Interviewer: A tyrosine on a loop of our target, L-fucose mutarotase, lies against several side chains of a 76-residue minibinder. The target sequence is: MLKGIHPAISPDLLKILAEMGHGDELVLSDAHFPAHQLHHKVVRADGISINSLLTGITPLFEFDTYTEAPLIMMQAVEGDSLDPAVEQSYLQTIKSAVGNVPKLARMDRFAFYERAKQAYAVVITGETAKYGNIIIKKGVTPVK

The starting binder is: GMSLEEVLRLLVQTEMSMDRMMYSGKPLEEIEAFLQRQLRFLQRLKRRYPQFGKEIQAYIRVVKFKLKKVREAMAQ

The two are predicted to dock like this:
Amino acid sequence: MLKGIHPAISPDLLKILAEMGHGDELVLSDAHFPAHQLHHKVVRADGISINSLLTGITPLFEFDTYTEAPLIMMQAVEGDSLDPAVEQSYLQTIKSAVGNVPKLARMDRFAFYERAKQAYAVVITGETAKYGNIIIKKGVTPVK
Amino acid sequence: GMSLEEVLRLLVQTEMSMDRMMYSGKPLEEIEAFLQRQLRFLQRLKRRYPQFGKEIQAYIRVVKFKLKKVREAMAQ
């Protein structure tokens, strides 16, 4: 275990985070997401919640500022509903890590899947919350 | 013609190309000109595929936000 690296961050995930360029996107998917069908680069985080991953990722990750909403989640399909606590918990986790919260947009399921296919990578997690998938967009670390 | 899947793929690829330009380090005037070309492209795409107008319009808003950011930087 490296100092300053959250234990939820596997070596494979750490490599992905370091490799991602500015504007690249990462999918943190629930356990049911068809990651291997949709994407060639899948990192498994079995048994790990998305909140645990966000806790570890957010201090290492600058969110894009050239996009209004660098966070994207899926809309519920017709005839279904969202549990607002899921989104609220993710935003609170990010707020706790960086002090403010980037904007989040909702995307219909088909558009979300098409965007996920073109992400840098997909992290399939142990998350069980319905509609709990989230895409995050990397920005640039400020130069000091 | 293009399917919705093909249009969505093109839209995402267009955003990716704009992000490469935004982070390129090129002069702001060059970045603005590129983004203006993307806006015109998306507007033509929407006219060609009005059945996907909602999806295309969402990306037109993306370009306009990036243009706003570039123009704000040019004014400083």

How do they meet?

Designer: That tyrosine is the target's Y66, contacted by the binder's first and third helices. The first also reaches the target helix around F110 and R115. Every structure and outcome here is computed, not measured. Each trial is compared with the parent, the best design so far.

Interviewer: The first trial is R9->Y/F65->Y. Binder R9, in the first helix, makes a backbone hydrogen bond with target Q118; F65, in the third, rests against target Y66, T67 and E68.

Designer: The prediction comes out level, so the parent stays. The binder shifts, Y9 leans on target E114, and Y65 keeps the same neighbors, as might be expected when an aromatic ring is preserved.

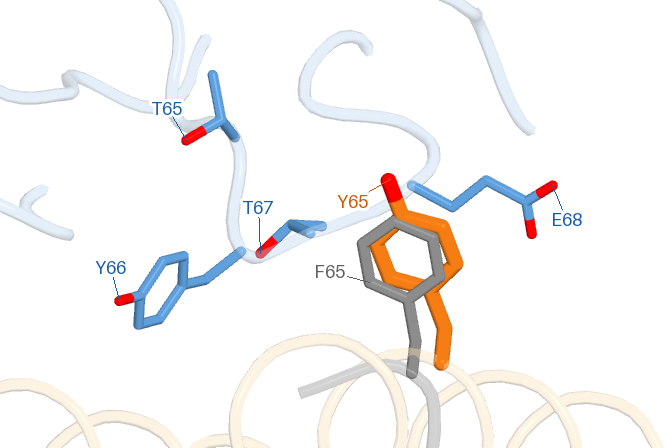
F65->Y beside target Y66, T67 and E68, with the old side chain gray, the new one orange and target residues blue. Here and below, any dashes link polar atoms that lie close in one sampled model; the discussion ignores those that don't recur across predictions.

Interviewer: What about Y23->N? This first-helix tyrosine touches target H22, Y66 and V140 and hydrogen-bonds to D64.

Designer: It comes out behind in the prediction. The binder moves, and its N23 contacts only target H22. Despite forming hydrogen bonds there, asparagine seems too small to span the loops as the ring does.

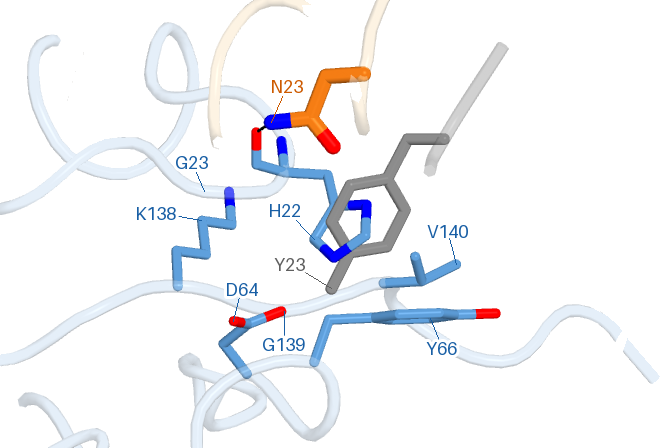
Y23->N with target H22, D64, Y66 and V140.

Interviewer: Next is D19->S/V62->E. Binder D19, in the first helix, touches target G23 and forms a salt bridge with K137, near the acidic D64. V62, in the third, has no lasting contact.

Designer: This pair comes out ahead in the prediction and becomes the parent. S19 hydrogen-bonds to target K137, while E62 lies against target T67 and hydrogen-bonds to it and to the backbone of E68. Either the new loop contacts or reduced repulsion from D64 could help.

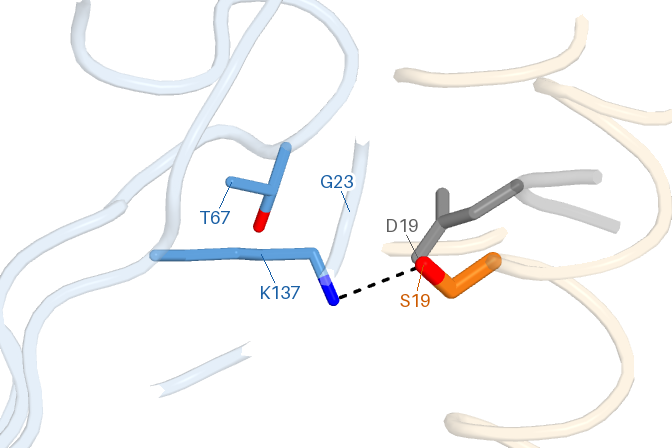
D19->S near target G23, T67 and K137.

Interviewer: And E15->M, at a first-helix glutamate that forms a salt bridge with target R115?

Designer: The prediction is essentially unchanged. M15 only grazes R115, so that bridge appears dispensable here.

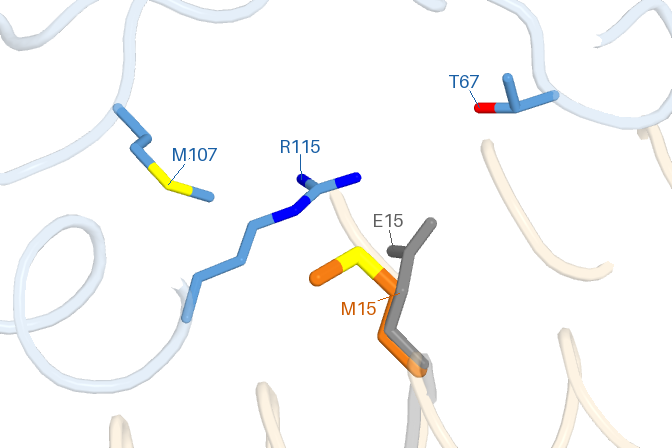
E15->M near target M107 and R115.

Interviewer: Early in the same helix, E5 touches target F110. What does E5->D do?

Designer: It draws level with the parent. The shorter acid still reaches F110, which may be why little changes.

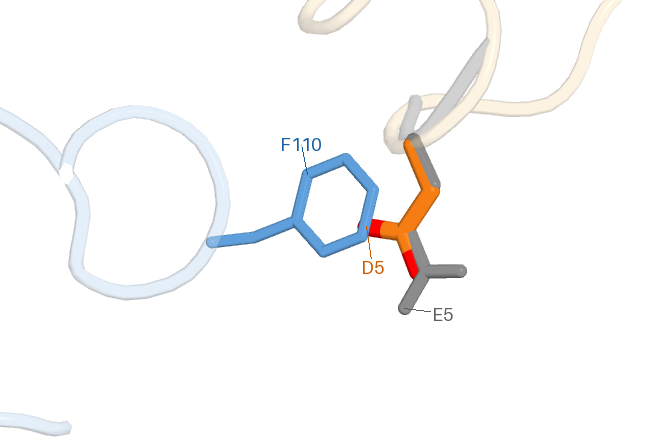
E5->D beside target F110.

Interviewer: Then E62->I/K66->M. Binder E62 bonds to target T67 and E68, and its third-helix neighbor K66 hydrogen-bonds to the backbone of target Y66.

Designer: The prediction puts this one behind. I62 has no persistent contact, and M66 merely brushes target Y66 and T67. These hydrophobic side chains cannot replace the hydrogen bonds, a likely cost, though the two losses aren't separable.

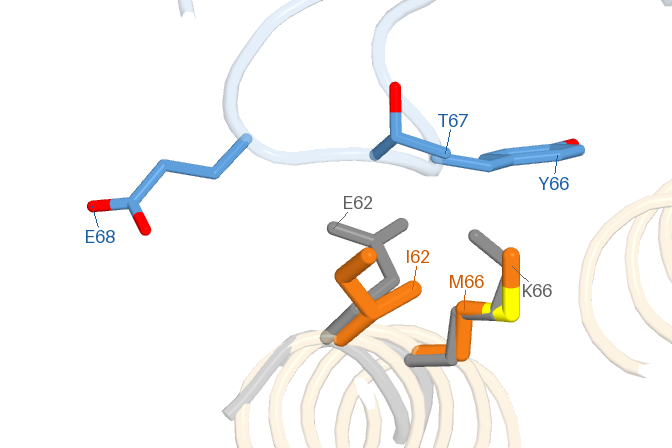
E62->I/K66->M beside target Y66, T67 and E68.

Interviewer: What of F65->Y/K66->N, changing the binder's ring against that loop and its lysine bonded to the loop's backbone?

Designer: It comes out far behind in the prediction. Yet Y65 keeps its contacts and adds a hydrogen bond to the backbone of target T65, and N66 still bonds to the backbone of target Y66. The contacts don't explain the drop. F65->Y was tolerated in another combination, so I suspect the loss of lysine's length or charge.

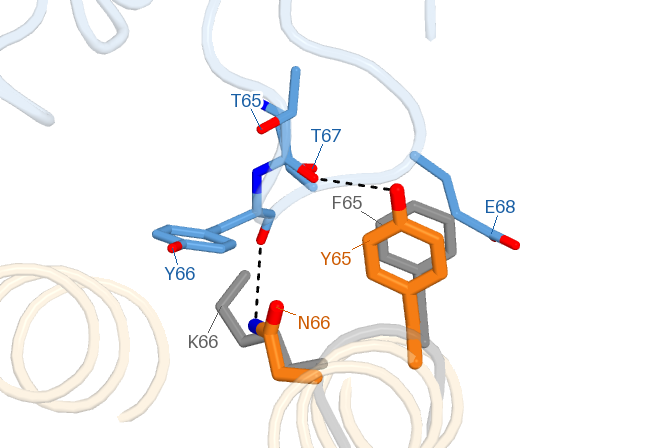
F65->Y/K66->N with target T65, Y66, T67 and E68.

Interviewer: Consider Y23->R/E62->S. Binder Y23 spans target H22, G23, D64, Y66 and V140, while E62 holds T67 and E68.

Designer: The parent stays ahead in the prediction. R23 contacts target H22 and G23 and forms a salt bridge with D24, but leaves D64, Y66 and V140. S62 makes no stable contact, and binder E15 and K66 lose their bonds too. One new charge pair apparently cannot make up for all that.

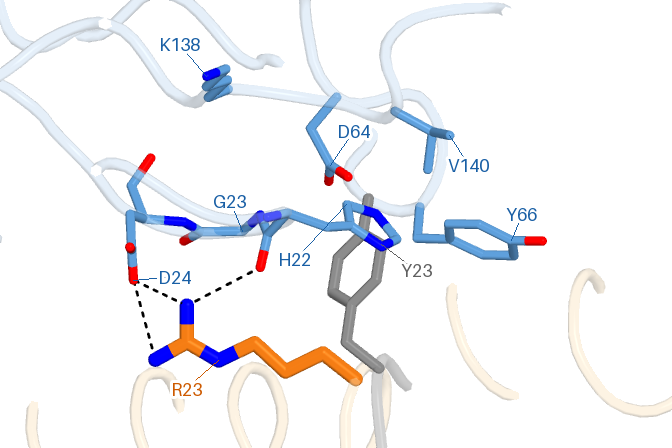
Y23->R with target H22, G23, D24, D64, Y66 and V140.

Interviewer: Now S19->D/K66->E. Binder S19 hydrogen-bonds to target K137, and K66 to the backbone of target Y66.

Designer: It falls far behind in the prediction, and the binder's placement is too uncertain to read contacts. Both mutations add negative charge near a loop carrying target D64 and E68, so repulsion is plausible. The starting design already had D19, making K66->E the stronger suspect.

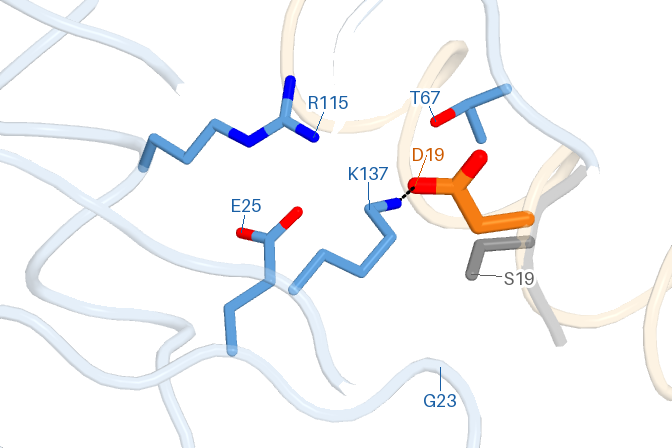
S19->D near target G23, E25 and K137.

Interviewer: How about R9->M/E62->V? Binder R9 now touches target F110 and forms a salt bridge with E114; E62 has its bonds to T67 and E68.

Designer: That comes out behind in the prediction. M9 keeps only F110, and V62 loses hold of the target. Either could contribute, though losing E62 is a feature shared with earlier setbacks.

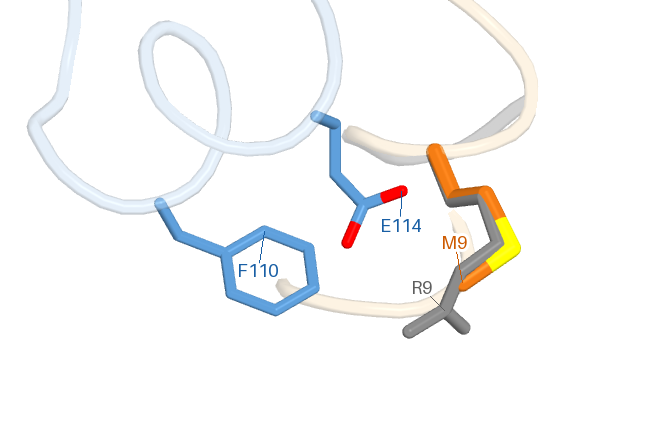
R9->M beside target F110 and E114.

Interviewer: Take E5->Q/R61->G. Binder E5 touches target F110, and R61, in the third helix, forms a salt bridge with target E68.

Designer: Neither design leads in the prediction. Q5 still meets F110, and G61 gives up the bridge, which suggests that charge pair contributes little.

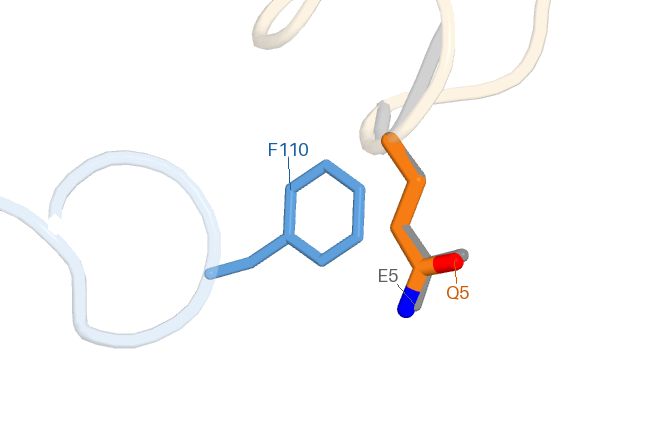
E5->Q beside target F110.

Interviewer: And E5->D/E62->D, shortening the binder's acids at target F110 and at T67 and E68?

Designer: In the prediction, it comes out behind. D5 keeps F110. D62 still hydrogen-bonds to T67 but no longer nestles against it or reaches the E68 backbone. Since E5->D alone was neutral, position 62 is the likely cause: charge without glutamate's reach seems insufficient.

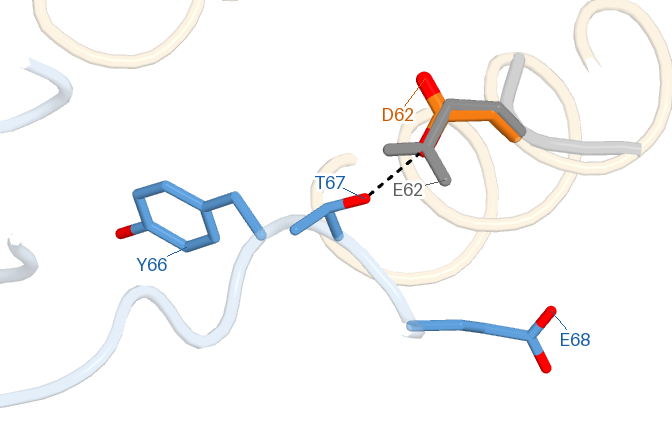
E62->D with target Y66, T67 and E68.

Interviewer: Next, R9->D/E15->D. Binder R9 meets target F110 and E114, and E15 pairs with R115.

Designer: The prediction is about even. D9 sits near the like-charged E114, while D15 bridges target R115 and K137, close to the acidic E25. Binder E5 gains a bridge to target K117, and V12 loses some contact. Gains and losses may cancel.

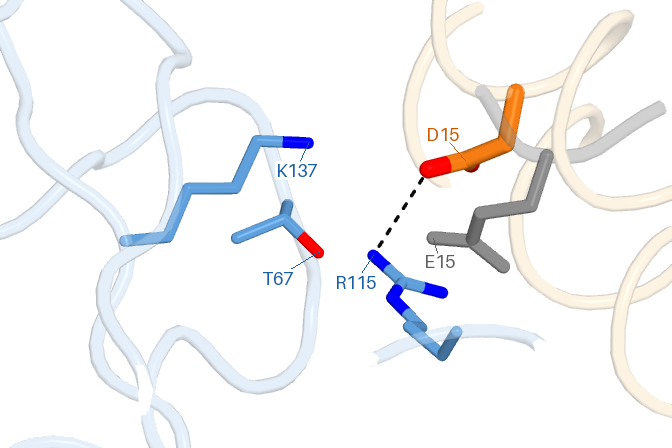
E15->D with target R115 and K137.

Interviewer: What about K69->R? That third-helix lysine only skims target T65 and Y66.

Designer: It finishes level in the prediction. R69 settles against both and hydrogen-bonds to the T65 backbone, but the added contact brings no evident benefit.

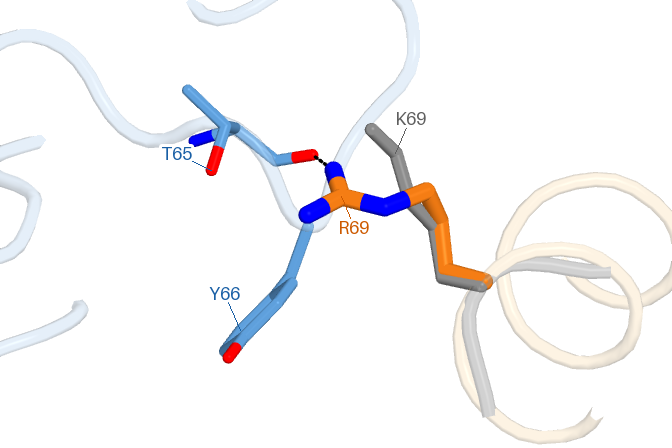
K69->R beside target T65 and Y66.

Interviewer: Then L8->A/R61->L. Binder L8, in the first helix, lies against target D108, F110 and A111; R61 pairs with target E68.

Designer: The pair trails the parent in the prediction. A8 retains only F110, L61 loses its partner, and binder V12, E15 and M16 shed contacts. Losing R61 was tolerated before, so leucine's bulk at position 8 probably matters, although this trial doesn't isolate it.

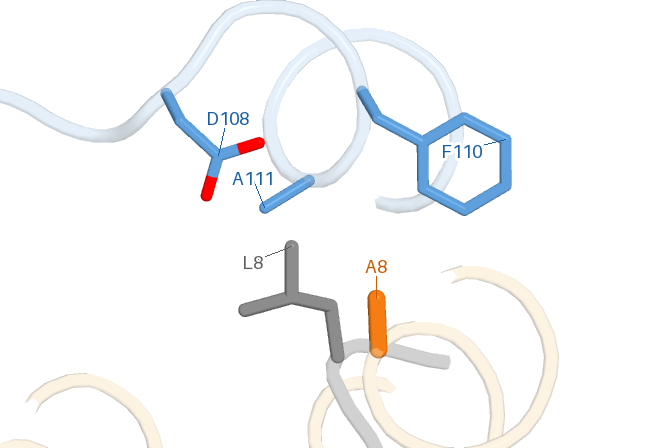
L8->A with target D108, F110 and A111.

Interviewer: And M16->K? This first-helix methionine touches target E25 and Q118.

Designer: It comes out ahead in the prediction and is carried forward as the parent. K16 hydrogen-bonds to the backbone of Q118, where its amine can serve as a donor in a way methionine cannot. That may explain the gain, though contacts also rearrange nearby: binder E5 bridges target K117, while R9 loses its bridge to E114.

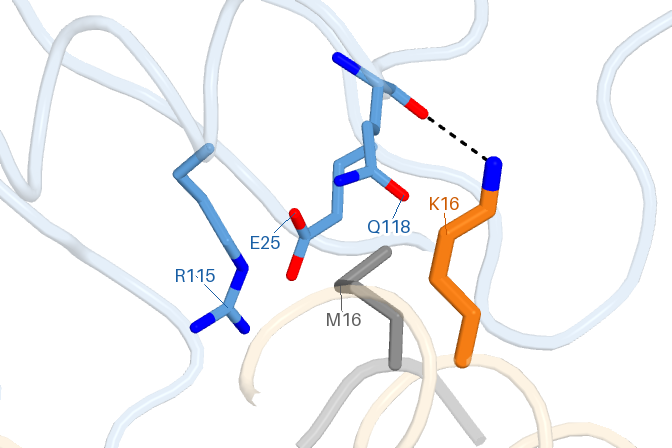
M16->K near target E25, R115 and Q118.

Interviewer: What does S19->D do on this parent, where binder S19 lightly touches target G23 and K137?

Designer: The prediction shows a tie, so serine stays. D19 forms a salt bridge with K137 but sits near target D64, and attraction may offset repulsion. This suggests that V62->E drove the earlier gain and K66->E the earlier collapse, although the parent has since changed.

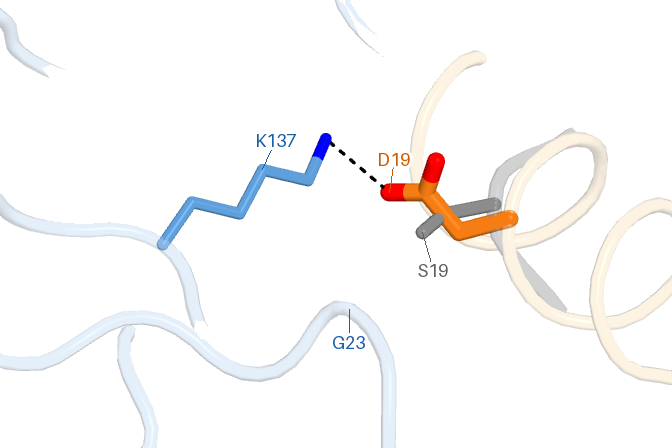
S19->D beside target G23 and K137.

Interviewer: Which design is best overall?

Designer: The one carrying M16->K/D19->S/V62->E. It comes out far ahead of the start in the prediction, with a confidently modelled interface. Its sequence is: GMSLEEVLRLLVQTEKSMSRMMYSGKPLEEIEAFLQRQLRFLQRLKRRYPQFGKEIQAYIREVKFKLKKVREAMAQ

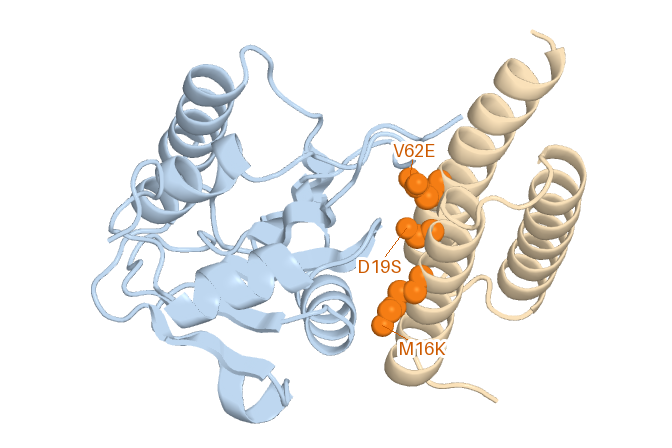
The final complex, with the target pale blue, the binder pale orange and side chains that differ from the start as orange spheres.

Interviewer: So what does this target want from a binder?

Designer: The predictions favor a close fit to the target loop from D64 to E68. On the binder, that means tyrosine at 23 to span neighboring loops, glutamate at 62 to reach target T67 and the E68 backbone, and probably lysine at 66, though it was never changed alone. An aromatic ring at 65 covers the same loop in the best design.

Along the target helix, they favor lysine at binder position 16 for the Q118 backbone and, less certainly, leucine at 8 against F110 and A111. Binder positions 5, 9, 15, 19, 61 and 69 tolerate at least some substitutions, and an extra salt bridge or hydrogen bond need not improve predicted binding.

The predictions argue against trading the ring at 23 for asparagine or arginine, putting shorter or hydrophobic side chains at 62, and replacing the lysine at 66, particularly with asparagine or an acid.